# Fitting a nanobody to a mixed hydrophobic and charged surface

How does a binder cover a greasy patch that has charges right beside it? It must displace water from the nonpolar side chains while leaving the charged ones solvated or paired. That was the problem facing a nanobody against the putative Se/S carrier protein-like domain-containing protein from Bacillota. Every structure and binding outcome here was computed, and none was measured.

The target: MLDKTFILFSFEKFEEPAAALDKLKDLEKARLIPLPSQIDAGCGFALRILERDLPLALNRLTKRDYDGIFLMKRDKNGRMLIEKYVF

The starting nanobody: QVQLQESGGGLVQAGGSLRLSCTTSGRIFSSYLPSWFRQAPGEEREFVGAIYRREGKLDYADSVKGRFTISRDNAKNTFYLQMNSLKTEDTAVYYCAALDTNANPSSHIFVYWGQGTQVTVSS

Structure prediction before any mutation:
Amino acid sequence: MLDKTFILFSFEKFEEPAAALDKLKDLEKARLIPLPSQIDAGCGFALRILERDLPLALNRLTKRDYDGIFLMKRDKNGRMLIEKYVF
Amino acid sequence: QVQLQESGGGLVQAGGSLRLSCTTSGRIFSSYLPSWFRQAPGEEREFVGAIYRREGKLDYADSVKGRFTISRDNAKNTFYLQMNSLKTEDTAVYYCAALDTNANPSSHIFVYWGQGTQVTVSS
């Protein structure tokens, strides 16, 4: 069984994650999570979505709605890996 | 003008098959997350399937698993959606999408969408 891969949006201001989630609330796996310690950002919450939903998310969010975009996946031992998304 | 263009849509009877193509043109040097979406009248655009650049893994919406297959031909800068065992609920405008990941280092990612191609499945 293959684990799903997620996208995390990071934020600078504490009000931004909820506003971003509101724009994506129809996406099945969209939710706020505590910011993983591997990510340095001003806000302690991240918005998580499925990677496959990124085109829809980018159609609805603009550059002003988030700070950074990260890939979150698990290795074969179940450890969480975080890396900057394709930059 | 149009950086992605769908083709192959049309009218088909339920149970039939159809193959959609998405051809890139212009200056798209790398397509990240080649994907298909669809939108039925009065509904939100929904995910159909994608190719993840990492290892080329395929992912599909549950509603199309086992019936639809995504593939690509790098020599033709084209990716495809093979649709088999079509149902009337598959009727929609189908869009291809891809991410431009060669933008400057500003963290902004551009999404490119095709114009859409109509698929109509009659009973």

Numbering runs sequentially along each chain, without an antibody scheme. Initially, the binder's framework and its third binding loop, CDR3, covered a target helix around Pro55, while CDR2 met target Glu51 and Arg52. Each trial was compared with the reference, the best design so far, and changes were carried forward only where stated.

## 1. p.Leu33Glu and p.Val111Asp

The model's output for p.Leu33Glu in CDR1 with p.Val111Asp in CDR3 was greatly impaired binding. Binder Leu33 had rested against target Glu51 and Pro55, and binder Val111 against target Pro55 and Leu58. The variant could not be placed reliably. Burying carboxylates there was probably costly, though neither change was tested alone.

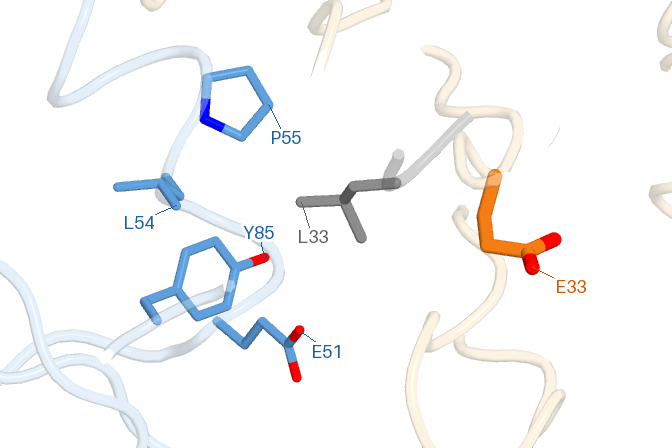
Here p.Leu33Glu is overlaid on the earlier pose, with the old side chain gray, the new one orange, and target Glu51, Leu54, Pro55 and Tyr85 blue. In every panel, a dashed line is a polar contact in that particular model; the text follows the consensus of the predictions, so the two can differ.

## 2. p.Ile109Leu

Relative to the reference, p.Ile109Leu in CDR3 made a roughly equivalent predicted binder. Isoleucine had nestled among target Leu58, Ile69, Tyr85 and Phe87, and leucine kept all but Phe87. An equally large hydrophobic side chain apparently sufficed in this setting.

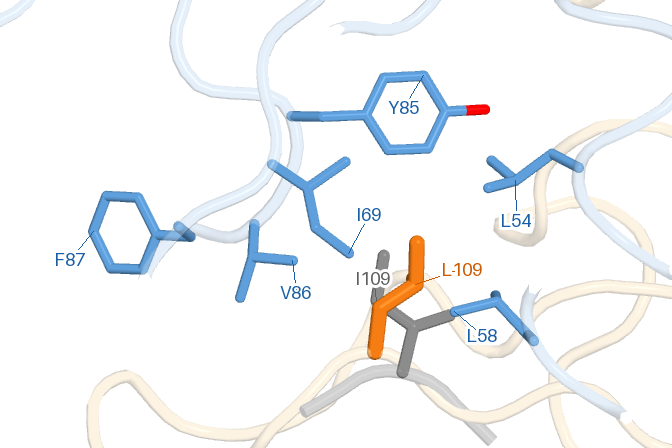
The p.Ile109Leu site is shown with target Leu58, Ile69, Tyr85 and Phe87.

## 3. p.Leu99Val

For the binder carrying p.Leu99Val in CDR3, the computed association was on par with the reference. Leucine had touched target Leu54, and valine reached Pro55 and Leu58 as well. Notice that having more neighbours brought no clear benefit.

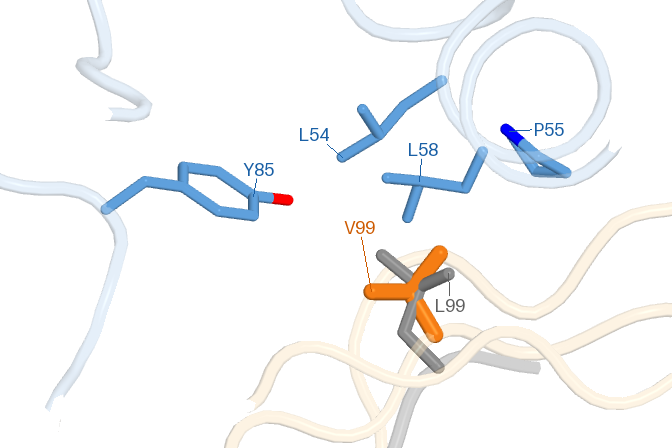
Target Leu54, Pro55, Leu58 and Tyr85 accompany p.Leu99Val.

## 4. p.Leu99Trp and p.Ile109Tyr

After p.Leu99Trp and p.Ile109Tyr, predicted binding deteriorated sharply. The original CDR3 residues had met the target's hydrophobic surface, at Leu54 and around Leu58 and Ile69 respectively. No dependable pose emerged for the variant. The aromatic rings may have been too bulky, individually or together.

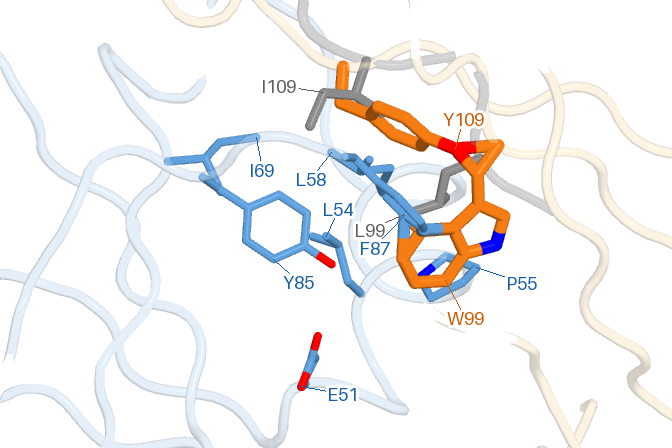
Both p.Leu99Trp and p.Ile109Tyr appear with target Leu54, Pro55, Leu58, Ile69 and Tyr85.

## 5. p.Ser107Gly and p.Ile109Leu

What p.Ser107Gly with p.Ile109Leu did to modelled binding was essentially nothing. In CDR3, Ser107 had lacked a steady partner, and glycine only grazed target Val86. Leucine again retained target Leu58, Ile69 and Tyr85 while losing Phe87. The starting design remained the reference.

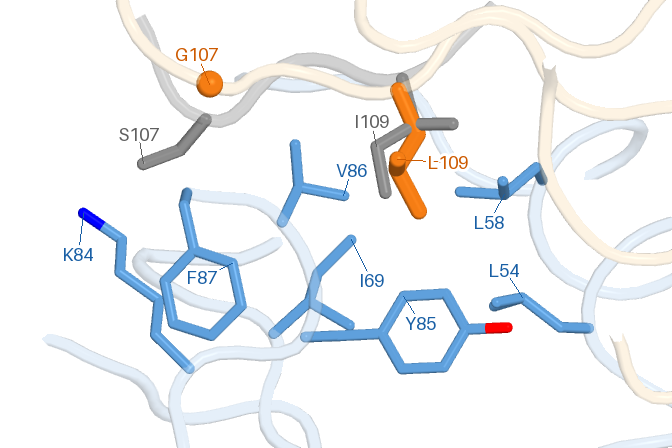
This view shows p.Ser107Gly and p.Ile109Leu with target Leu58, Ile69, Tyr85 and Val86.

## 6. p.Tyr32Leu and p.Tyr52Arg

For p.Tyr32Leu in CDR1 with p.Tyr52Arg in CDR2, the model returned improved binding, and both were carried forward. Like the tyrosine before it, binder Arg52 lay against target Glu51 and Arg52, but it added a salt bridge to Glu51.

There were apparent costs: the two arginines brought like charges together, binder position 32 let go of target Tyr85 and Val86, and binder Leu33 left target Pro55. The salt bridge plausibly outweighed these, but the trial could not apportion credit between the changes.

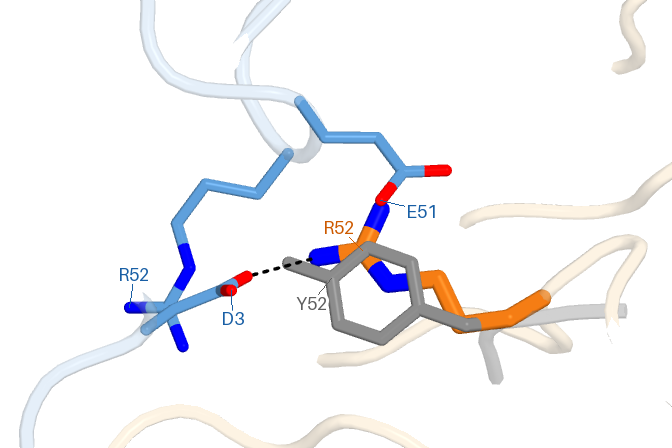
The p.Tyr52Arg site is drawn with target Asp3, Glu51 and Arg52.

## 7. p.Ser35Tyr and p.Arg52Asn

Relative to the new reference, p.Ser35Tyr in CDR1 with p.Arg52Asn in CDR2 made a much poorer predicted binder. Its placement was uncertain. Serine had only brushed target Pro55, so tyrosine may have crowded the helix, and neutral asparagine could not reproduce the salt bridge to target Glu51.

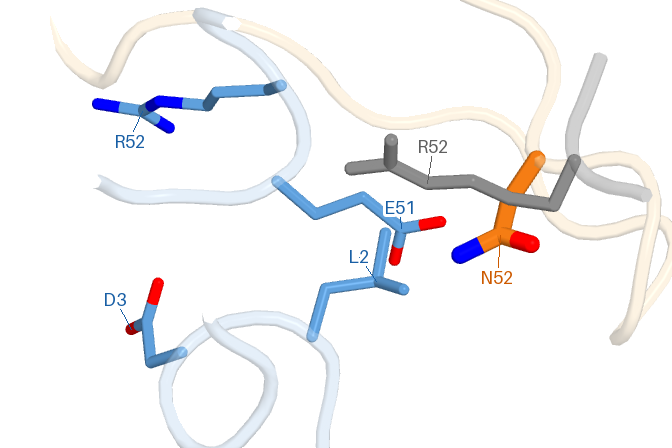
Target Leu2, Asp3, Glu51 and Arg52 are shown with p.Arg52Asn.

## 8. p.Arg53Trp and p.Asn102Asp

With p.Arg53Trp in CDR2 and p.Asn102Asp in CDR3, the computed association was strongly disfavored. Binder Arg53 had leaned on target Val86 and hydrogen-bonded to its backbone, whereas binder Asn102 had no lasting contact. Losing arginine's long, flexible donor might have mattered, but without a trustworthy pose, the added negative charge remained a suspect too.

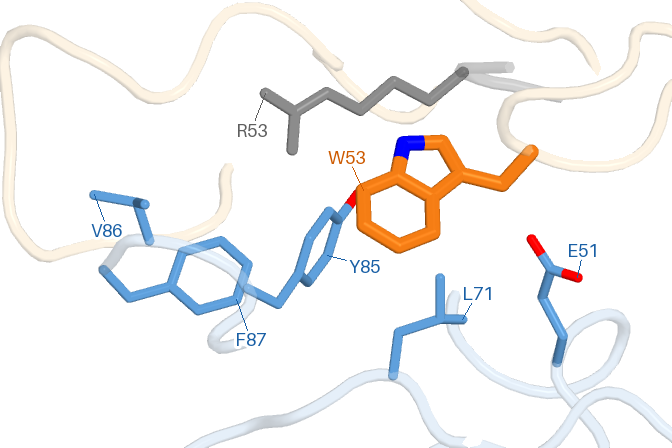
Here p.Arg53Trp appears with target Glu51, Leu71, Tyr85, Val86 and Phe87.

## 9. p.Leu33His and p.Arg53Asn

Predicted binding after p.Leu33His and p.Arg53Asn deteriorated greatly. In the reference, binder Leu33 touched target Phe87 and binder Arg53 held target Val86; the variant found no convincing arrangement. Histidine was perhaps too polar for the first role, or asparagine too short for the second.

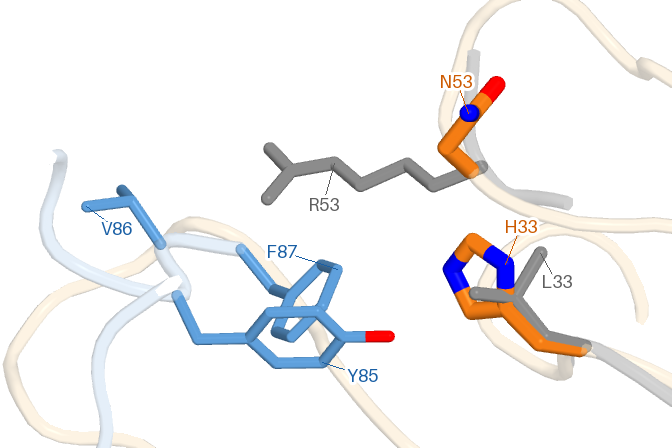
Overlaid on the earlier pose, p.Leu33His and p.Arg53Asn appear with target Tyr85, Val86 and Phe87.

## 10. p.Leu99Val

What p.Leu99Val did to modelled binding this time was reduce it severely. Leucine had contacted target Leu54 and Pro55, and the valine variant could not be positioned with confidence. Recall that the same change was neutral in trial 3. The intervening changes at binder positions 32 and 52 seemed to have made the shorter side chain harder to accommodate.

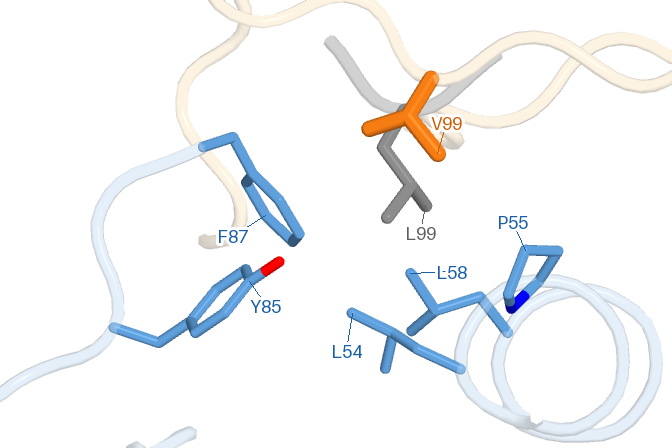
The p.Leu99Val site is shown with target Leu54, Pro55, Leu58, Tyr85 and Phe87.

## 11. p.His108Thr

The model's output for p.His108Thr in CDR3 was impaired binding. Threonine preserved histidine's contact with target Lys63 and added a hydrogen bond to it. Elsewhere, binder Arg53 gained target Tyr85, but binder Arg54 lost its salt bridge to target Glu51. That loss in CDR2 may have outweighed the gains.

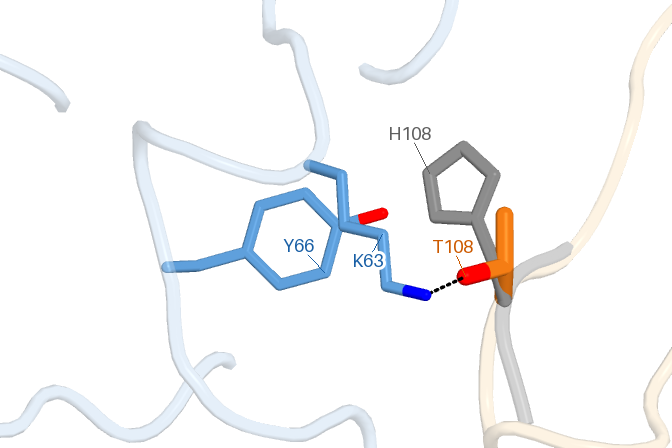
Target Lys63 and Tyr66 accompany p.His108Thr.

## 12. p.Phe110Asp

Relative to the reference, p.Phe110Asp in CDR3 made a far better predicted binder, and it was carried forward. Neither phenylalanine nor aspartate steadily touched the target. Yet binder Arg54 gained a hydrogen bond to the backbone of target Val86, along with packing and a backbone-to-backbone hydrogen bond with target Phe87. Meanwhile, binder Leu99 left target Leu54.

Local contacts did not explain this result. Aspartate may have altered the shape of CDR3, letting CDR2 settle against the target's C-terminus.

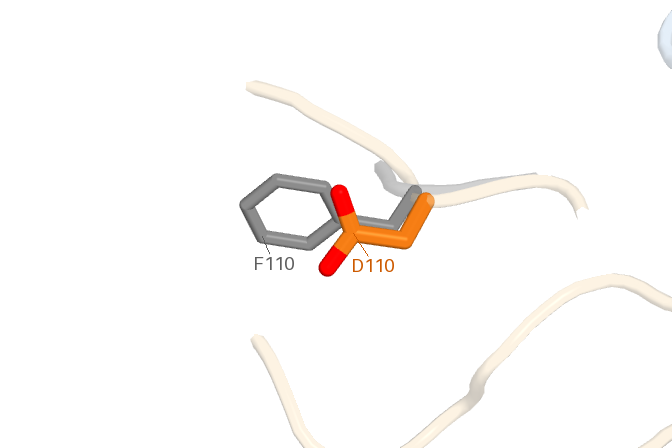
The p.Phe110Asp site is shown with no target residue near enough to draw.

## 13. p.Pro105Val

For the binder carrying p.Pro105Val in CDR3, the computed association was heavily disfavored against this new reference. Proline had sat against target Tyr85 and Phe87, while valine had no steady partner. Binder Leu33 also lost target Phe87, and binder Arg54 lost target Glu51 and Leu71. Binder Leu99 and Ile109 gained target Leu54 and Val86, respectively. Proline's ring probably supplied both a packing surface and a restraint on the loop.

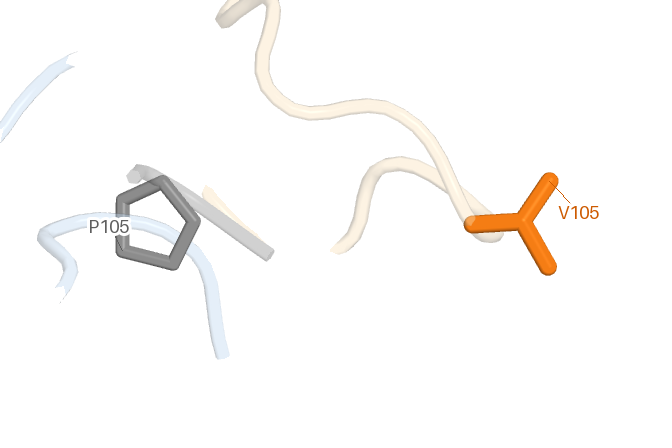
For p.Pro105Val, the old binder is overlaid on the new pose, with no target residue near enough to draw.

## 14. p.His108Thr and p.Ile109Leu

After p.His108Thr and p.Ile109Leu, predicted binding deteriorated steeply. Threonine stayed against target Lys63, which gained a salt bridge to binder Asp110. The new leucine exchanged target Phe87 for Leu54 and Val86. As in trial 13, binder Leu33 lost target Phe87 and binder Arg54 lost target Glu51 and Leu71, suggesting that the new CDR3 contacts came at the other loops' expense.

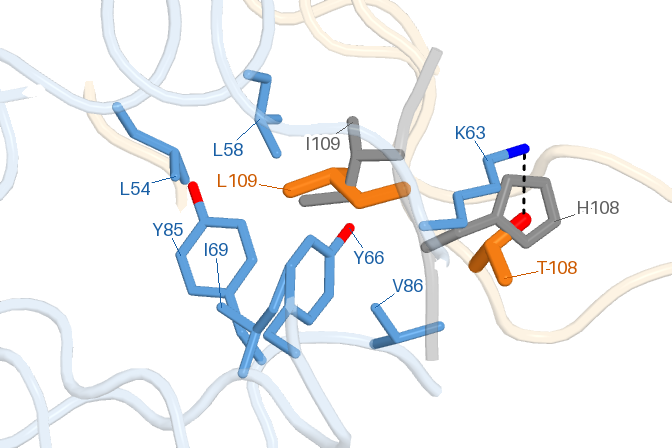
Both p.His108Thr and p.Ile109Leu appear with target Leu54, Leu58, Lys63, Ile69 and Val86.

## 15. p.Pro105Val and p.Ile109Leu

What p.Pro105Val with p.Ile109Leu did to modelled binding was reduce it. Valine gave up proline's aromatic partners, and leucine again traded target Phe87 for Leu54 and Val86. Binder Leu33 left target Phe87, and binder Arg54 lost its hydrogen bonds to the target's C-terminal backbone. The penalty was smaller than for p.Pro105Val alone, possibly because Arg54 kept its salt bridge to target Glu51.

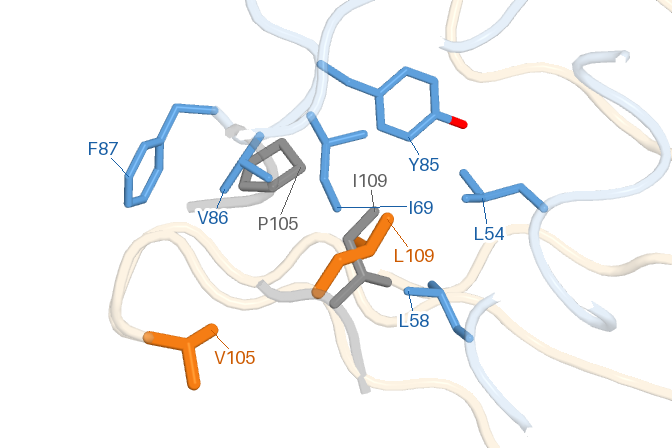
This view shows p.Pro105Val and p.Ile109Leu with target Leu54, Tyr85, Val86 and Phe87.

## 16. p.Lys57Ser and p.Ile109Leu

For p.Lys57Ser in CDR2 with p.Ile109Leu, the model returned impaired binding. Binder position 57 had no stable contact before or after, and leucine again missed target Phe87. Binder Arg54 switched its salt bridge from target Glu51 to Glu83 and lost its hydrogen bonds to target Val86 and Phe87. Isoleucine's shape may have mattered more now, although leucine was never tested alone on this reference.

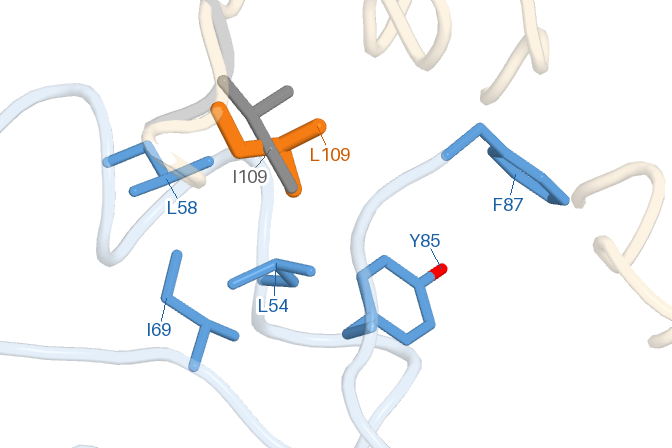
Target Leu54, Leu58, Ile69, Tyr85 and Phe87 are drawn with p.Ile109Leu.

## 17. p.His108Thr

Relative to the reference, p.His108Thr alone made a far poorer predicted binder. Threonine still touched target Lys63, and binder Asp110 gained a salt bridge to that lysine. However, binder Arg54 lost its bridge to target Glu51 and its hydrogen bonds to target Val86 and Phe87. As in trial 11, histidine seemed to support an orientation that suited CDR2.

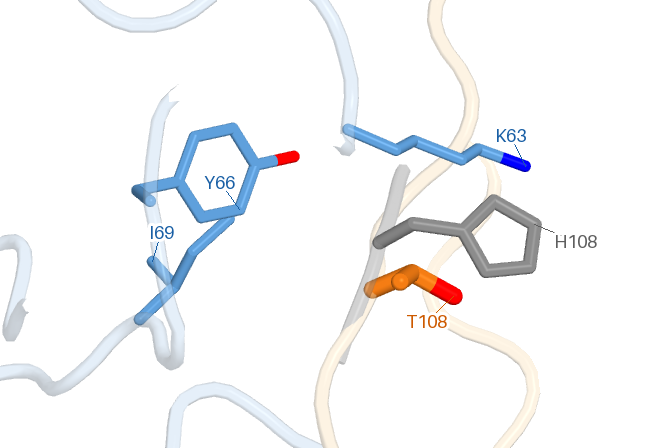
Here p.His108Thr appears with target Lys63, Tyr66 and Ile69.

## 18. p.Asn102Ser and p.Ser107Gly

With p.Asn102Ser and p.Ser107Gly in CDR3, the computed association was strongly disfavored. Binder position 102 remained without a steady partner, and position 107 went from skimming target Tyr66 and Asp67 to skimming Tyr66 and Ile69. Those contacts explained little, but binder Arg54 again lost its salt bridge and its hydrogen bonds to the target backbone. Perhaps the paired changes loosened the loop.

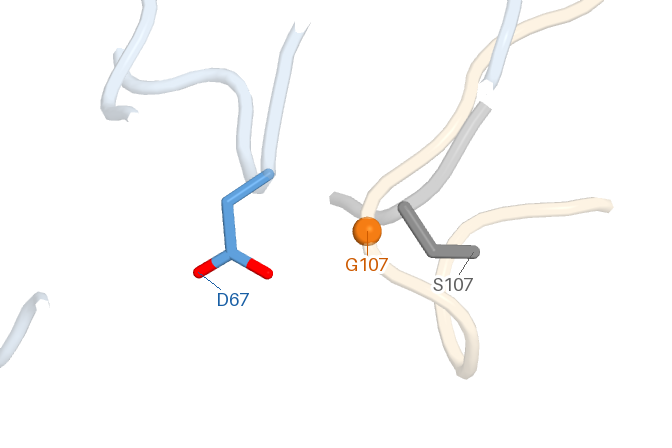
The p.Ser107Gly site is shown with target Asp67.

## What the target wants from a binder

The best design came from trial 12 and carried p.Tyr32Leu, p.Tyr52Arg and p.Phe110Asp. It was predicted to bind far better than the start, with moderate confidence in its interface.

Its sequence: QVQLQESGGGLVQAGGSLRLSCTTSGRIFSSLLPSWFRQAPGEEREFVGAIRRREGKLDYADSVKGRFTISRDNAKNTFYLQMNSLKTEDTAVYYCAALDTNANPSSHIDVYWGQGTQVTVSS

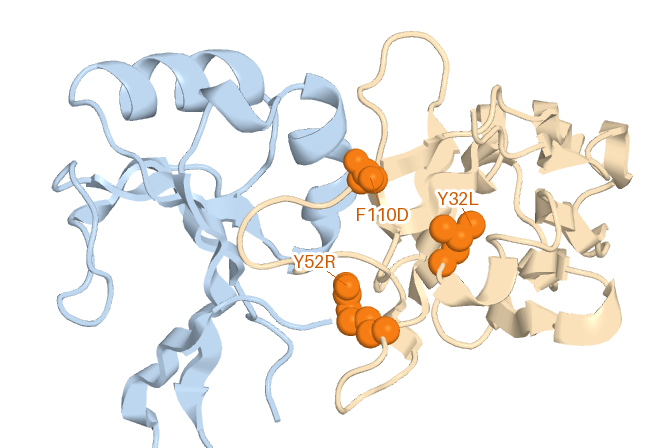
The whole final complex is shown with the target pale blue, the binder pale orange, and side chains that differ from the start as orange spheres.

The predictions favored a hydrophobic centre of modest side chains. Binder Leu33, Leu99, Pro105, Ile109 and Val111 covered target Pro55, Leu58, Ile69, Tyr85 and Phe87. Framework Phe37 and Trp113, never varied, lay over target Pro55 and Leu56.

Around that centre, they favored complementary charges: binder Arg52 and Arg54 paired with target Glu51, and binder Asp59 with target Arg52. Binder Arg54 also held the target's C-terminal backbone. It was never changed, but every poorer variant after trial 12 lost some of its contacts. In CDR3, Pro105, His108 and Asp110 were each preferred to the one alternative tried, apparently in part through how they positioned the loops.

The predictions argued against combinations that put charge or bulky rings into the centre or removed the CDR2 arginines. They also counselled against gaining a local contact at the expense of binder Arg54, and against assuming that a conservative change tolerated in one design would be tolerated in the next.